Mutations of a nanobody directed at a Corynebacterium molybdopterin biosynthesis protein

The starting design was a nanobody of 116 residues, seated against helix, strand and loop residues of a Corynebacterium molybdopterin biosynthesis protein. All structures and effects on binding were computed rather than measured, and may be mistaken.

Target sequence: MIGPENCNSVSEPIAYVIILAGGRSSRMGYDKAQVMVDGRRLIDLCLESIASVHAHPIVVSGQDLQLTAAVTQVMEEPAFGGPVAGIAAGMRCCDTKAGLIGVIAVDAPRSGNYLNQLRRVVLTHPEVGVAHAVVEGYDQPLLAVWRYEALTQALHALGSPRNVAAKRLLRSATTPVIAVPVDSSARDYDTVAELSALGRVRLR

Starting nanobody, numbered sequentially along the chain: QVQLVESGGGLVQPRGSLRLSCAASGFTFDLYSMSWYRQAPGKEREMVSTILIKSGDTNYSDSVKGRFTISRDNAKNTVYLHMNSLKPEDTAVYYCNAYSTTERPWGQGTQVTVSS

Here is the predicted structure of the unmutated complex.
Amino acid sequence: MIGPENCNSVSEPIAYVIILAGGRSSRMGYDKAQVMVDGRRLIDLCLESIASVHAHPIVVSGQDLQLTAAVTQVMEEPAFGGPVAGIAAGMRCCDTKAGLIGVIAVDAPRSGNYLNQLRRVVLTHPEVGVAHAVVEGYDQPLLAVWRYEALTQALHALGSPRNVAAKRLLRSATTPVIAVPVDSSARDYDTVAELSALGRVRLR
Amino acid sequence: QVQLVESGGGLVQPRGSLRLSCAASGFTFDLYSMSWYRQAPGKEREMVSTILIKSGDTNYSDSVKGRFTISRDNAKNTVYLHMNSLKPEDTAVYYCNAYSTTERPWGQGTQVTVSS
């Protein structure tokens, strides 16, 4: 067993990436995960953005996204519990109870490209349980890498994950948190007008 | 409690070079990153570059990759932004920012003007 004298180098991969692909878009009458940009669904762009992470993707959604068998898809129960409930649902799919967990959201379809940077921060700071991005000056709780144990402890400290904003989960962390400024390409997109910056948008 | 002081701004011709400095003082023991941001008139402040104190890892915005380099002098708690191949669109106030576990102080900024 590797003990506390391990340097935390590249020995801890990201084991899972939880992708939040539900919630607000369903309430607004369309499924943002299925919005097309230049012929590609946002969920497919998200999955592409994590290809180099080599982690097992867990997609939390409000409906079936017809994903391949290599992707675990889970639905919240009850639905529309918010981003922290989605993270909790994704964590229940982690068979390996160790390592690092990535968290991203479908409305930031390029954000997965930054997960390896956040992984390196966690690995070079043994006391830190989570590193998250800052994009355009704003903390992005849904672009983060957590140690498995730290995420479990933060979720436990909340009591109930339902109807909890993602920033509240970061504040419940029992270990130090590191915020990392990254390029604006990691930003989220909340409207069709904003998504048009990425390419030609089609809602169906 | 941490103070950041930028210097090195000024007027420069296109394709010219400048080096900005940011000196950190006060309780600097738990800083884990230092960054440069910039804000052009009428635009939002944007991240330019970040350096992580422990690892030395750097990252850059797409608009400056290959032209700007961030570096740190470990002995002086000072970071630099080496700006090469400057363009008029690099004209902005450049701000130093640092992150610790408890605070995220900003400097007051230094003006960089690239004449057209």
């Amino acid at each position: 067993m590797i003990g506390p004298e391990n340097c935390n180098s590249v020995s801890e991969p990201i084991a899972y990436v939880i992708i939040l692909a539900g919630g607000r878009s369903s309430r607004m009458g369309y499924d943002k995960a299925q919005v097309m940009v230049d012929g590609r669904r946002l969920i497919d762009l998200c999955l592409e953005s994590i290809a180099s992470v080599h982690a097992h993707p867990i997609v939390v959604s409000g409906q079936d996204l017809q994903l391949t068998a290599a992707v675990t898809q889970v639905m919240e129960e009850p639905a529309f519990g918010g981003p922290v409930a989605g993270i909790a649902a994704g964590m229940r799919c982690c068979d390996t109870k160790a390592g690092l967990i990535g968290v991203i959201a479908v409305d930031a379809p390029r954000s997965g490209n930054y997960l390896n940077q956040l992984r390196r921060v966690v690995l070079t700071h043994p006391e830190v349980g989570v590193a998250h991005a800052v994009v355009e000056g704003y903390d992005q709780p849904l672009l983060a890498v957590w140690r498995y144990e730290a995420l479990t402890q933060a979720l436990h400290a909340l009591g109930s994950p339902r109807n909890v904003a993602a920033k509240r989960l970061l504040r419940s962390a029992t270990t130090p948190v590191i915020a990392v400024p990254v390029d604006s390409s990691a930003r989220d997109y909340d409207t069709v007008a904003e998504l048009s910056a990425l390419g030609r948008v089609r809602l169906r | 409690q941490v103070q950041l002081v930028e210097s090195g701004g000024g007027l420069v011709q296109p394709r010219g070079s400048l080096r900005l400095s940011c000196a950190a003082s006060g309780f600097t023991f738990d800083l884990y990153s230092m960054s440069w941001y910039r804000q052009a008139p009428g635009k939002e402040r944007e991240m330019v570059s970040t350096i992580l104190i422990k690892s030395g890892d750097t990252n850059y915005s797409d608009s400056v990759k290959g032209r700007f380099t961030i570096s740190r002098d470990n002995a002086k708690n000072t970071v630099y932004l080496h700006m090469n191949s400057l363009k008029p669109e690099d004209t902005a106030v450049y701000y130093c920012n640092a992150y610790s576990t408890t605070e995220r102080p900003w400097g007051q900024g230094t003006q960089v003007t690239v004449s057209s």

In CDR2, K54, S55 and N59 lay against target H125, T124 and Q117, respectively, and D57 formed a salt bridge with target R120. Y32 of CDR1 and Y99 of CDR3 covered the target strand running from I178 to P181, while CDR3's R104 paired with target D139. Framework residues M47 and D62 met the target between P181 and D183. Each trial mutated the incumbent, the best design up to that point.

The first trial combined Y32F, I53Q and R104S, after which the predicted affinity was far lower. No reliable pose emerged. Y32 had rested on target I178 and hydrogen-bonded to the A179 backbone, and R104 had paired with target D139, whereas I53 in CDR2 had no stable contact. Removing the hydroxyl and the positive charge plausibly mattered, but the effects could not be separated.

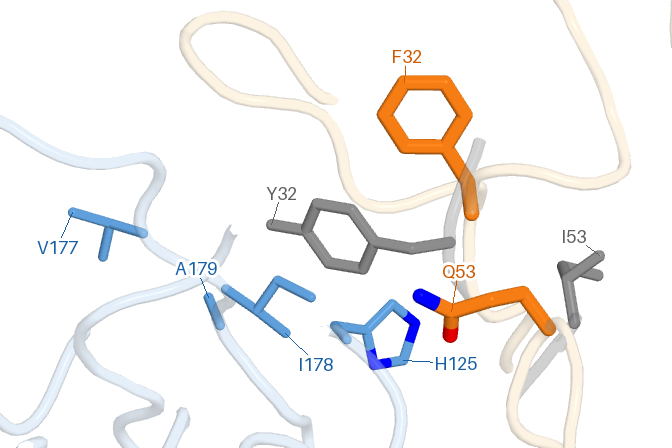
Y32F and I53Q overlaid on the earlier pose near target H125 and V177 to A179, with old side chains gray, new ones orange and target residues blue. Dashes in these pictures mark polar contacts in a single prediction; the discussion ignores those that don't recur across predictions.

The S55Y variant of trial 2 was predicted to associate far less readily than the incumbent. The small CDR2 serine had sat against helical T124 of the target, and the variant could not be placed with confidence. A tyrosine ring may have been too bulky there.

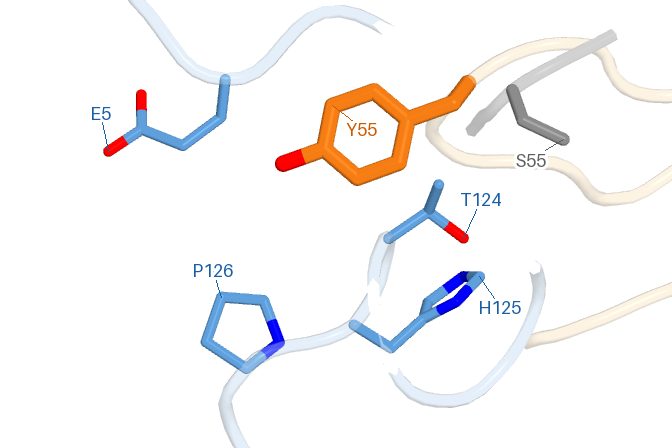
S55Y with target E5, T124, H125 and P126.

Relative to the incumbent, S35N in trial 3 greatly strengthened the predicted association. The CDR1 serine had only grazed target P181, whereas the longer asparagine packed against it, perhaps filling a gap. The gain came even though binder N59 lost its hydrogen bond to the P181 backbone. This variant became the incumbent.

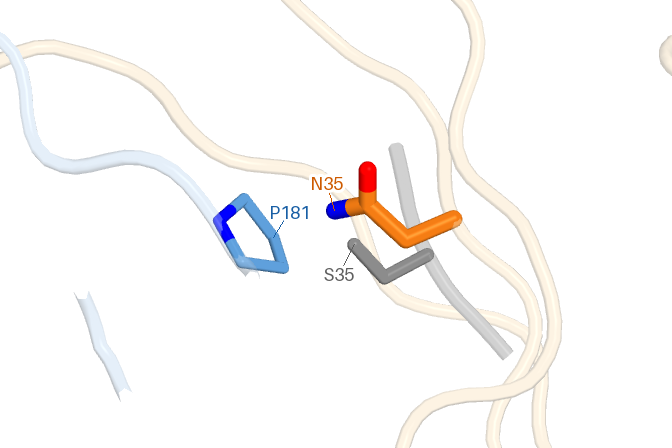
S35N beside target P181.

After Y32E, N35L and L52I in trial 4, the computed affinity was far lower, and no dependable pose was found. The replaced residues had contacted target I178 and A179, P181, and V121, respectively. A carboxylate beside nonpolar I178 was a plausible liability, although no single mutation could be blamed.

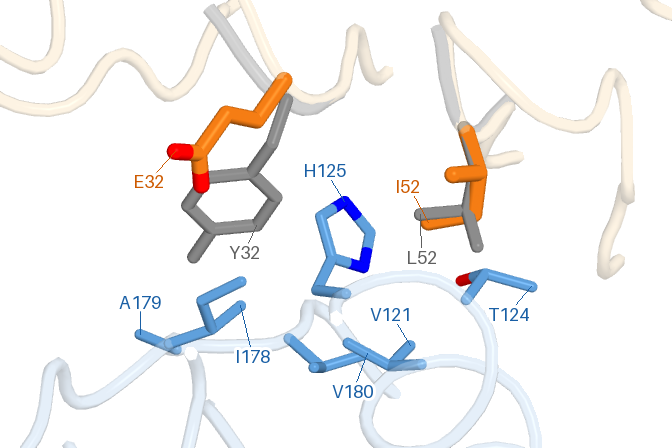
Y32E and L52I overlaid on the earlier pose near target V121, T124, H125 and I178 to V180.

The variant of trial 5, carrying Y32S, Y99W and R104K, was predicted to associate far less readily and had no convincing pose. Serine gave up the ring that had covered target I178, and tryptophan enlarged the one lying on target V134, A179 and P181. Lysine kept the charge facing target D139 but had a shorter reach. Any of these could have contributed.

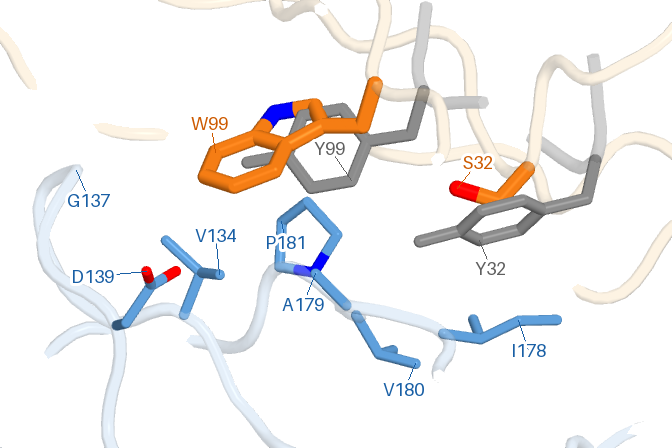
Y99W and Y32S with target V134, G137, D139 and I178 to P181.

In trial 6, the CDR2 mutations T50V, L52H and N59H together strengthened the predicted association. Threonine had only brushed target Q117 and P181, whereas nonpolar valine packed on the proline. H52 retained leucine's contact with target V121 and added a hydrogen bond to Q117, against which H59 lay as the asparagine had. Histidine's capacity for both packing and hydrogen bonding may have suited this partly polar helix, although the credit belonged to the set. All three were carried into the new incumbent.

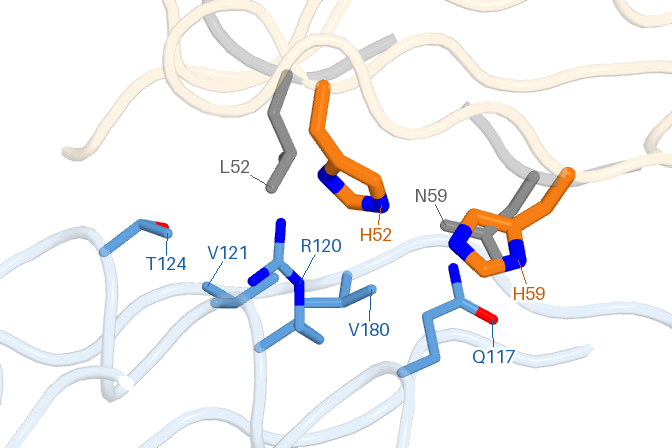
L52H and N59H with target Q117, R120, V121, T124 and V180.

After R104S alone in trial 7, the predicted affinity was far lower, with no trustworthy pose. A short, neutral serine could not replace arginine's salt bridge to target D139, suggesting that this pairing helped anchor CDR3.

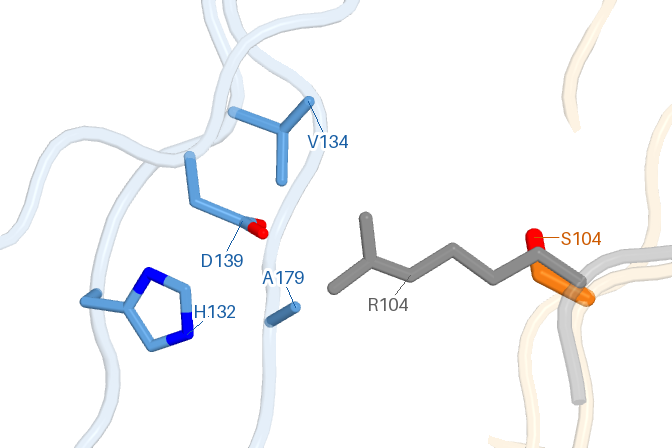
R104S overlaid on the earlier pose near target H132, V134, D139 and A179.

The S55D variant of trial 8 was predicted to associate far less readily, and its placement was uncertain. Aspartate put a charge where serine had packed on target T124, next to the already acidic binder D57. Together with S55Y, this suggested that the position favored a small, neutral side chain.

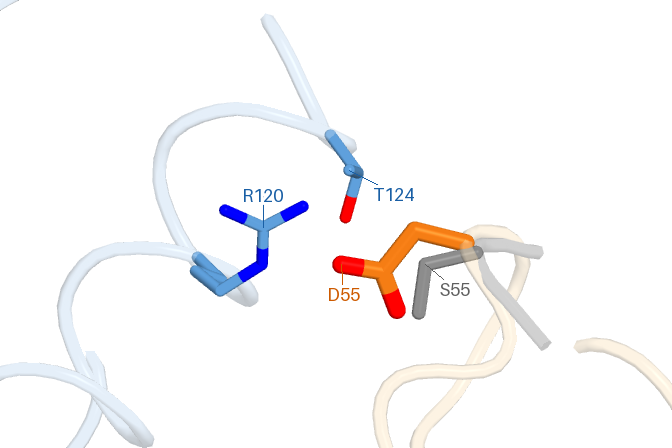
S55D with target R120 and T124.

Relative to the incumbent, the reversion N35S in trial 9 greatly weakened the modelled association and left no reliable pose. By then N35 made only marginal contact with target P181, so contacts alone did not explain the loss. The result nevertheless agreed with trial 3 in favoring asparagine over serine.

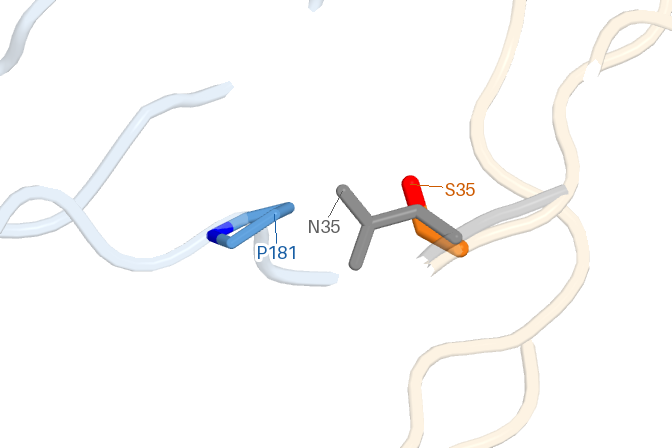
N35S overlaid on the earlier pose beside target P181.

After H52Y, Y99H and R104T in trial 10, the predicted affinity was far lower. Y52 stayed on target V121 but lacked the hydrogen bond to Q117. H99 kept target A179 and P181 but lost V134, and T104 made no lasting contact in place of the salt bridge. Binder N35 gained packing on target P181, while framework E44 came against target E136, a potentially repulsive pairing. The damage could not be assigned to one mutation.

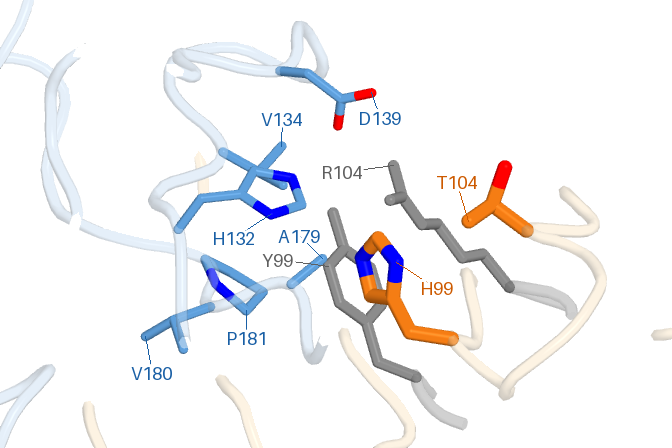
Y99H and R104T with target H132, V134, D139 and A179 to P181.

The Y99F variant of trial 11 was predicted to associate about as readily as the incumbent, which was retained. Phenylalanine preserved the packing on target V134, A179 and P181 and also touched V180. On this nonpolar patch the ring apparently sufficed without its hydroxyl.

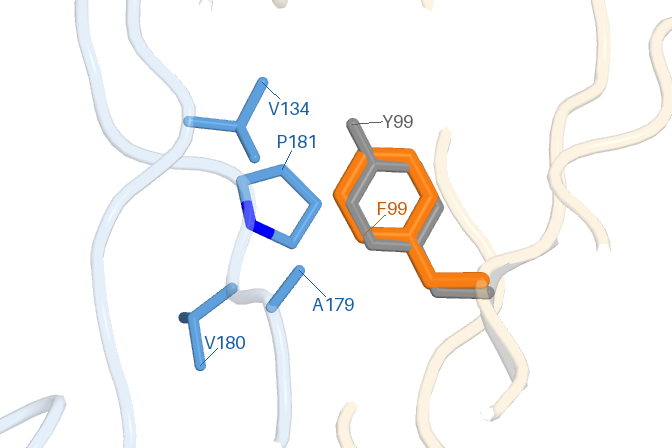
Y99F with target V134, A179, V180 and P181.

Relative to the incumbent, D57N in trial 12 greatly weakened the predicted association. The salt bridge to target R120 dwindled to a glancing contact, and binder H52 lost its hydrogen bond to target Q117. Since asparagine is nearly the same shape as aspartate, the negative charge was probably what held this part of CDR2 to the helix.

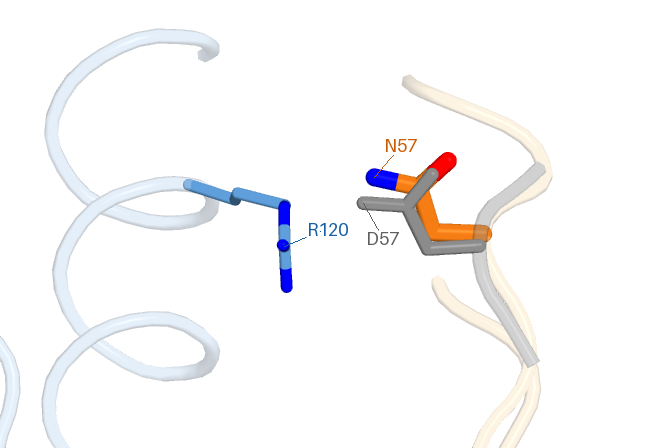
D57N beside target R120.

After Y32P in trial 13, the computed affinity was far lower. In the incumbent, Y32 now packed on both H125 and I178 of the target, but proline reached only I178. The pose shifted, and binder H52 lost its hydrogen bond to target Q117. Both the shorter side chain and proline's constraint on the CDR1 backbone may have contributed.

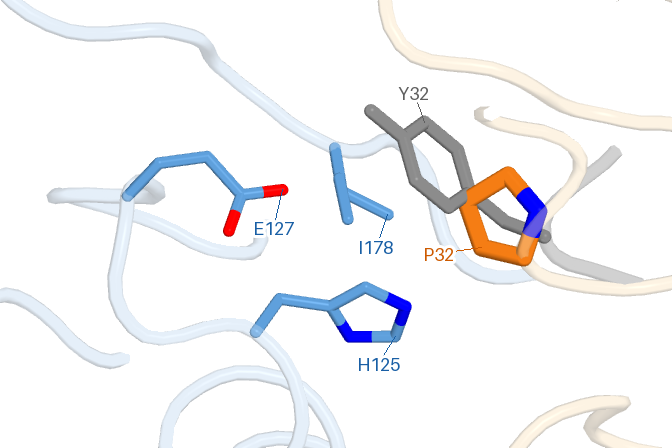
Y32P with target H125, E127 and I178.

The V50F variant of trial 14 was predicted to associate far less readily. Phenylalanine still contacted target P181, but the nanobody shifted, separating its M47 from target D183 and its H59 from target Q117. The ring was probably too large for the space valine had occupied.

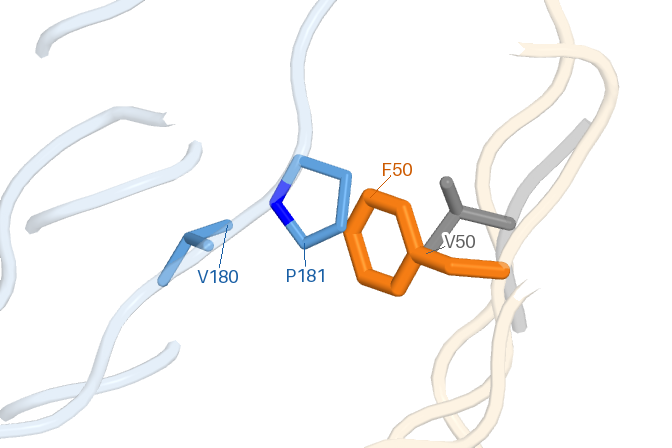
V50F with target V180 and P181.

Relative to the incumbent, Y32L in trial 15 greatly weakened the predicted association. Like proline, leucine kept target I178 and lost H125. Because leucine imposes no comparable backbone constraint, the shared failure to span both residues was the likelier explanation.

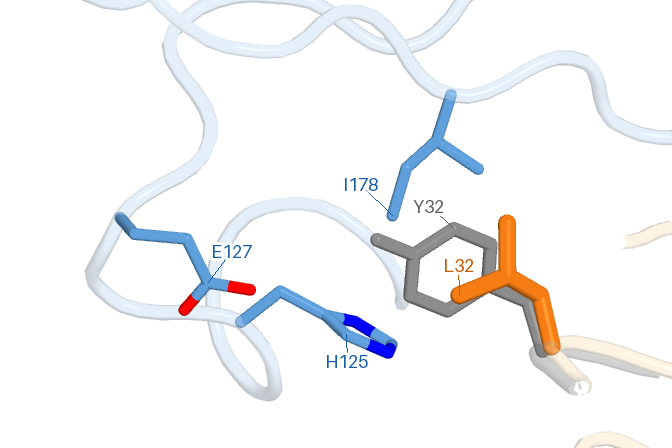
Y32L with target H125, E127 and I178.

The best design overall was that of trial 6, carrying S35N, T50V, L52H and N59H. It was predicted to bind far better than the starting nanobody, with a confidently modelled interface.

Final sequence: QVQLVESGGGLVQPRGSLRLSCAASGFTFDLYSMNWYRQAPGKEREMVSVIHIKSGDTHYSDSVKGRFTISRDNAKNTVYLHMNSLKPEDTAVYYCNAYSTTERPWGQGTQVTVSS

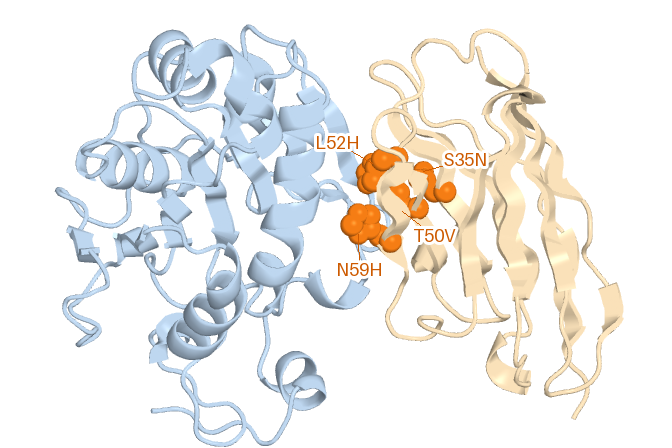
The final complex, with the target pale blue, the binder pale orange and side chains that differ from the start shown as orange spheres.

Overall, the predictions favored a binder with charged anchors and closely fitted packing. The anchors were aspartate at binder position 57 for target R120 and arginine at 104 for target D139. Tyrosine was preferred at 32, spanning target H125 and I178, while either tyrosine or phenylalanine at 99 covered target V134, A179 and P181. Around target P181, asparagine was favored at binder position 35 and a compact valine at 50. Along the target helix, a small, neutral serine at 55 suited T124, and histidines at 52 and 59, introduced together with that valine, suited Q117 and, for H52, V121. The predictions argued against neutralizing either anchor, shortening the side chain at 32 or 35, placing a bulky ring at 50 or 55, and adding a negative charge at 55.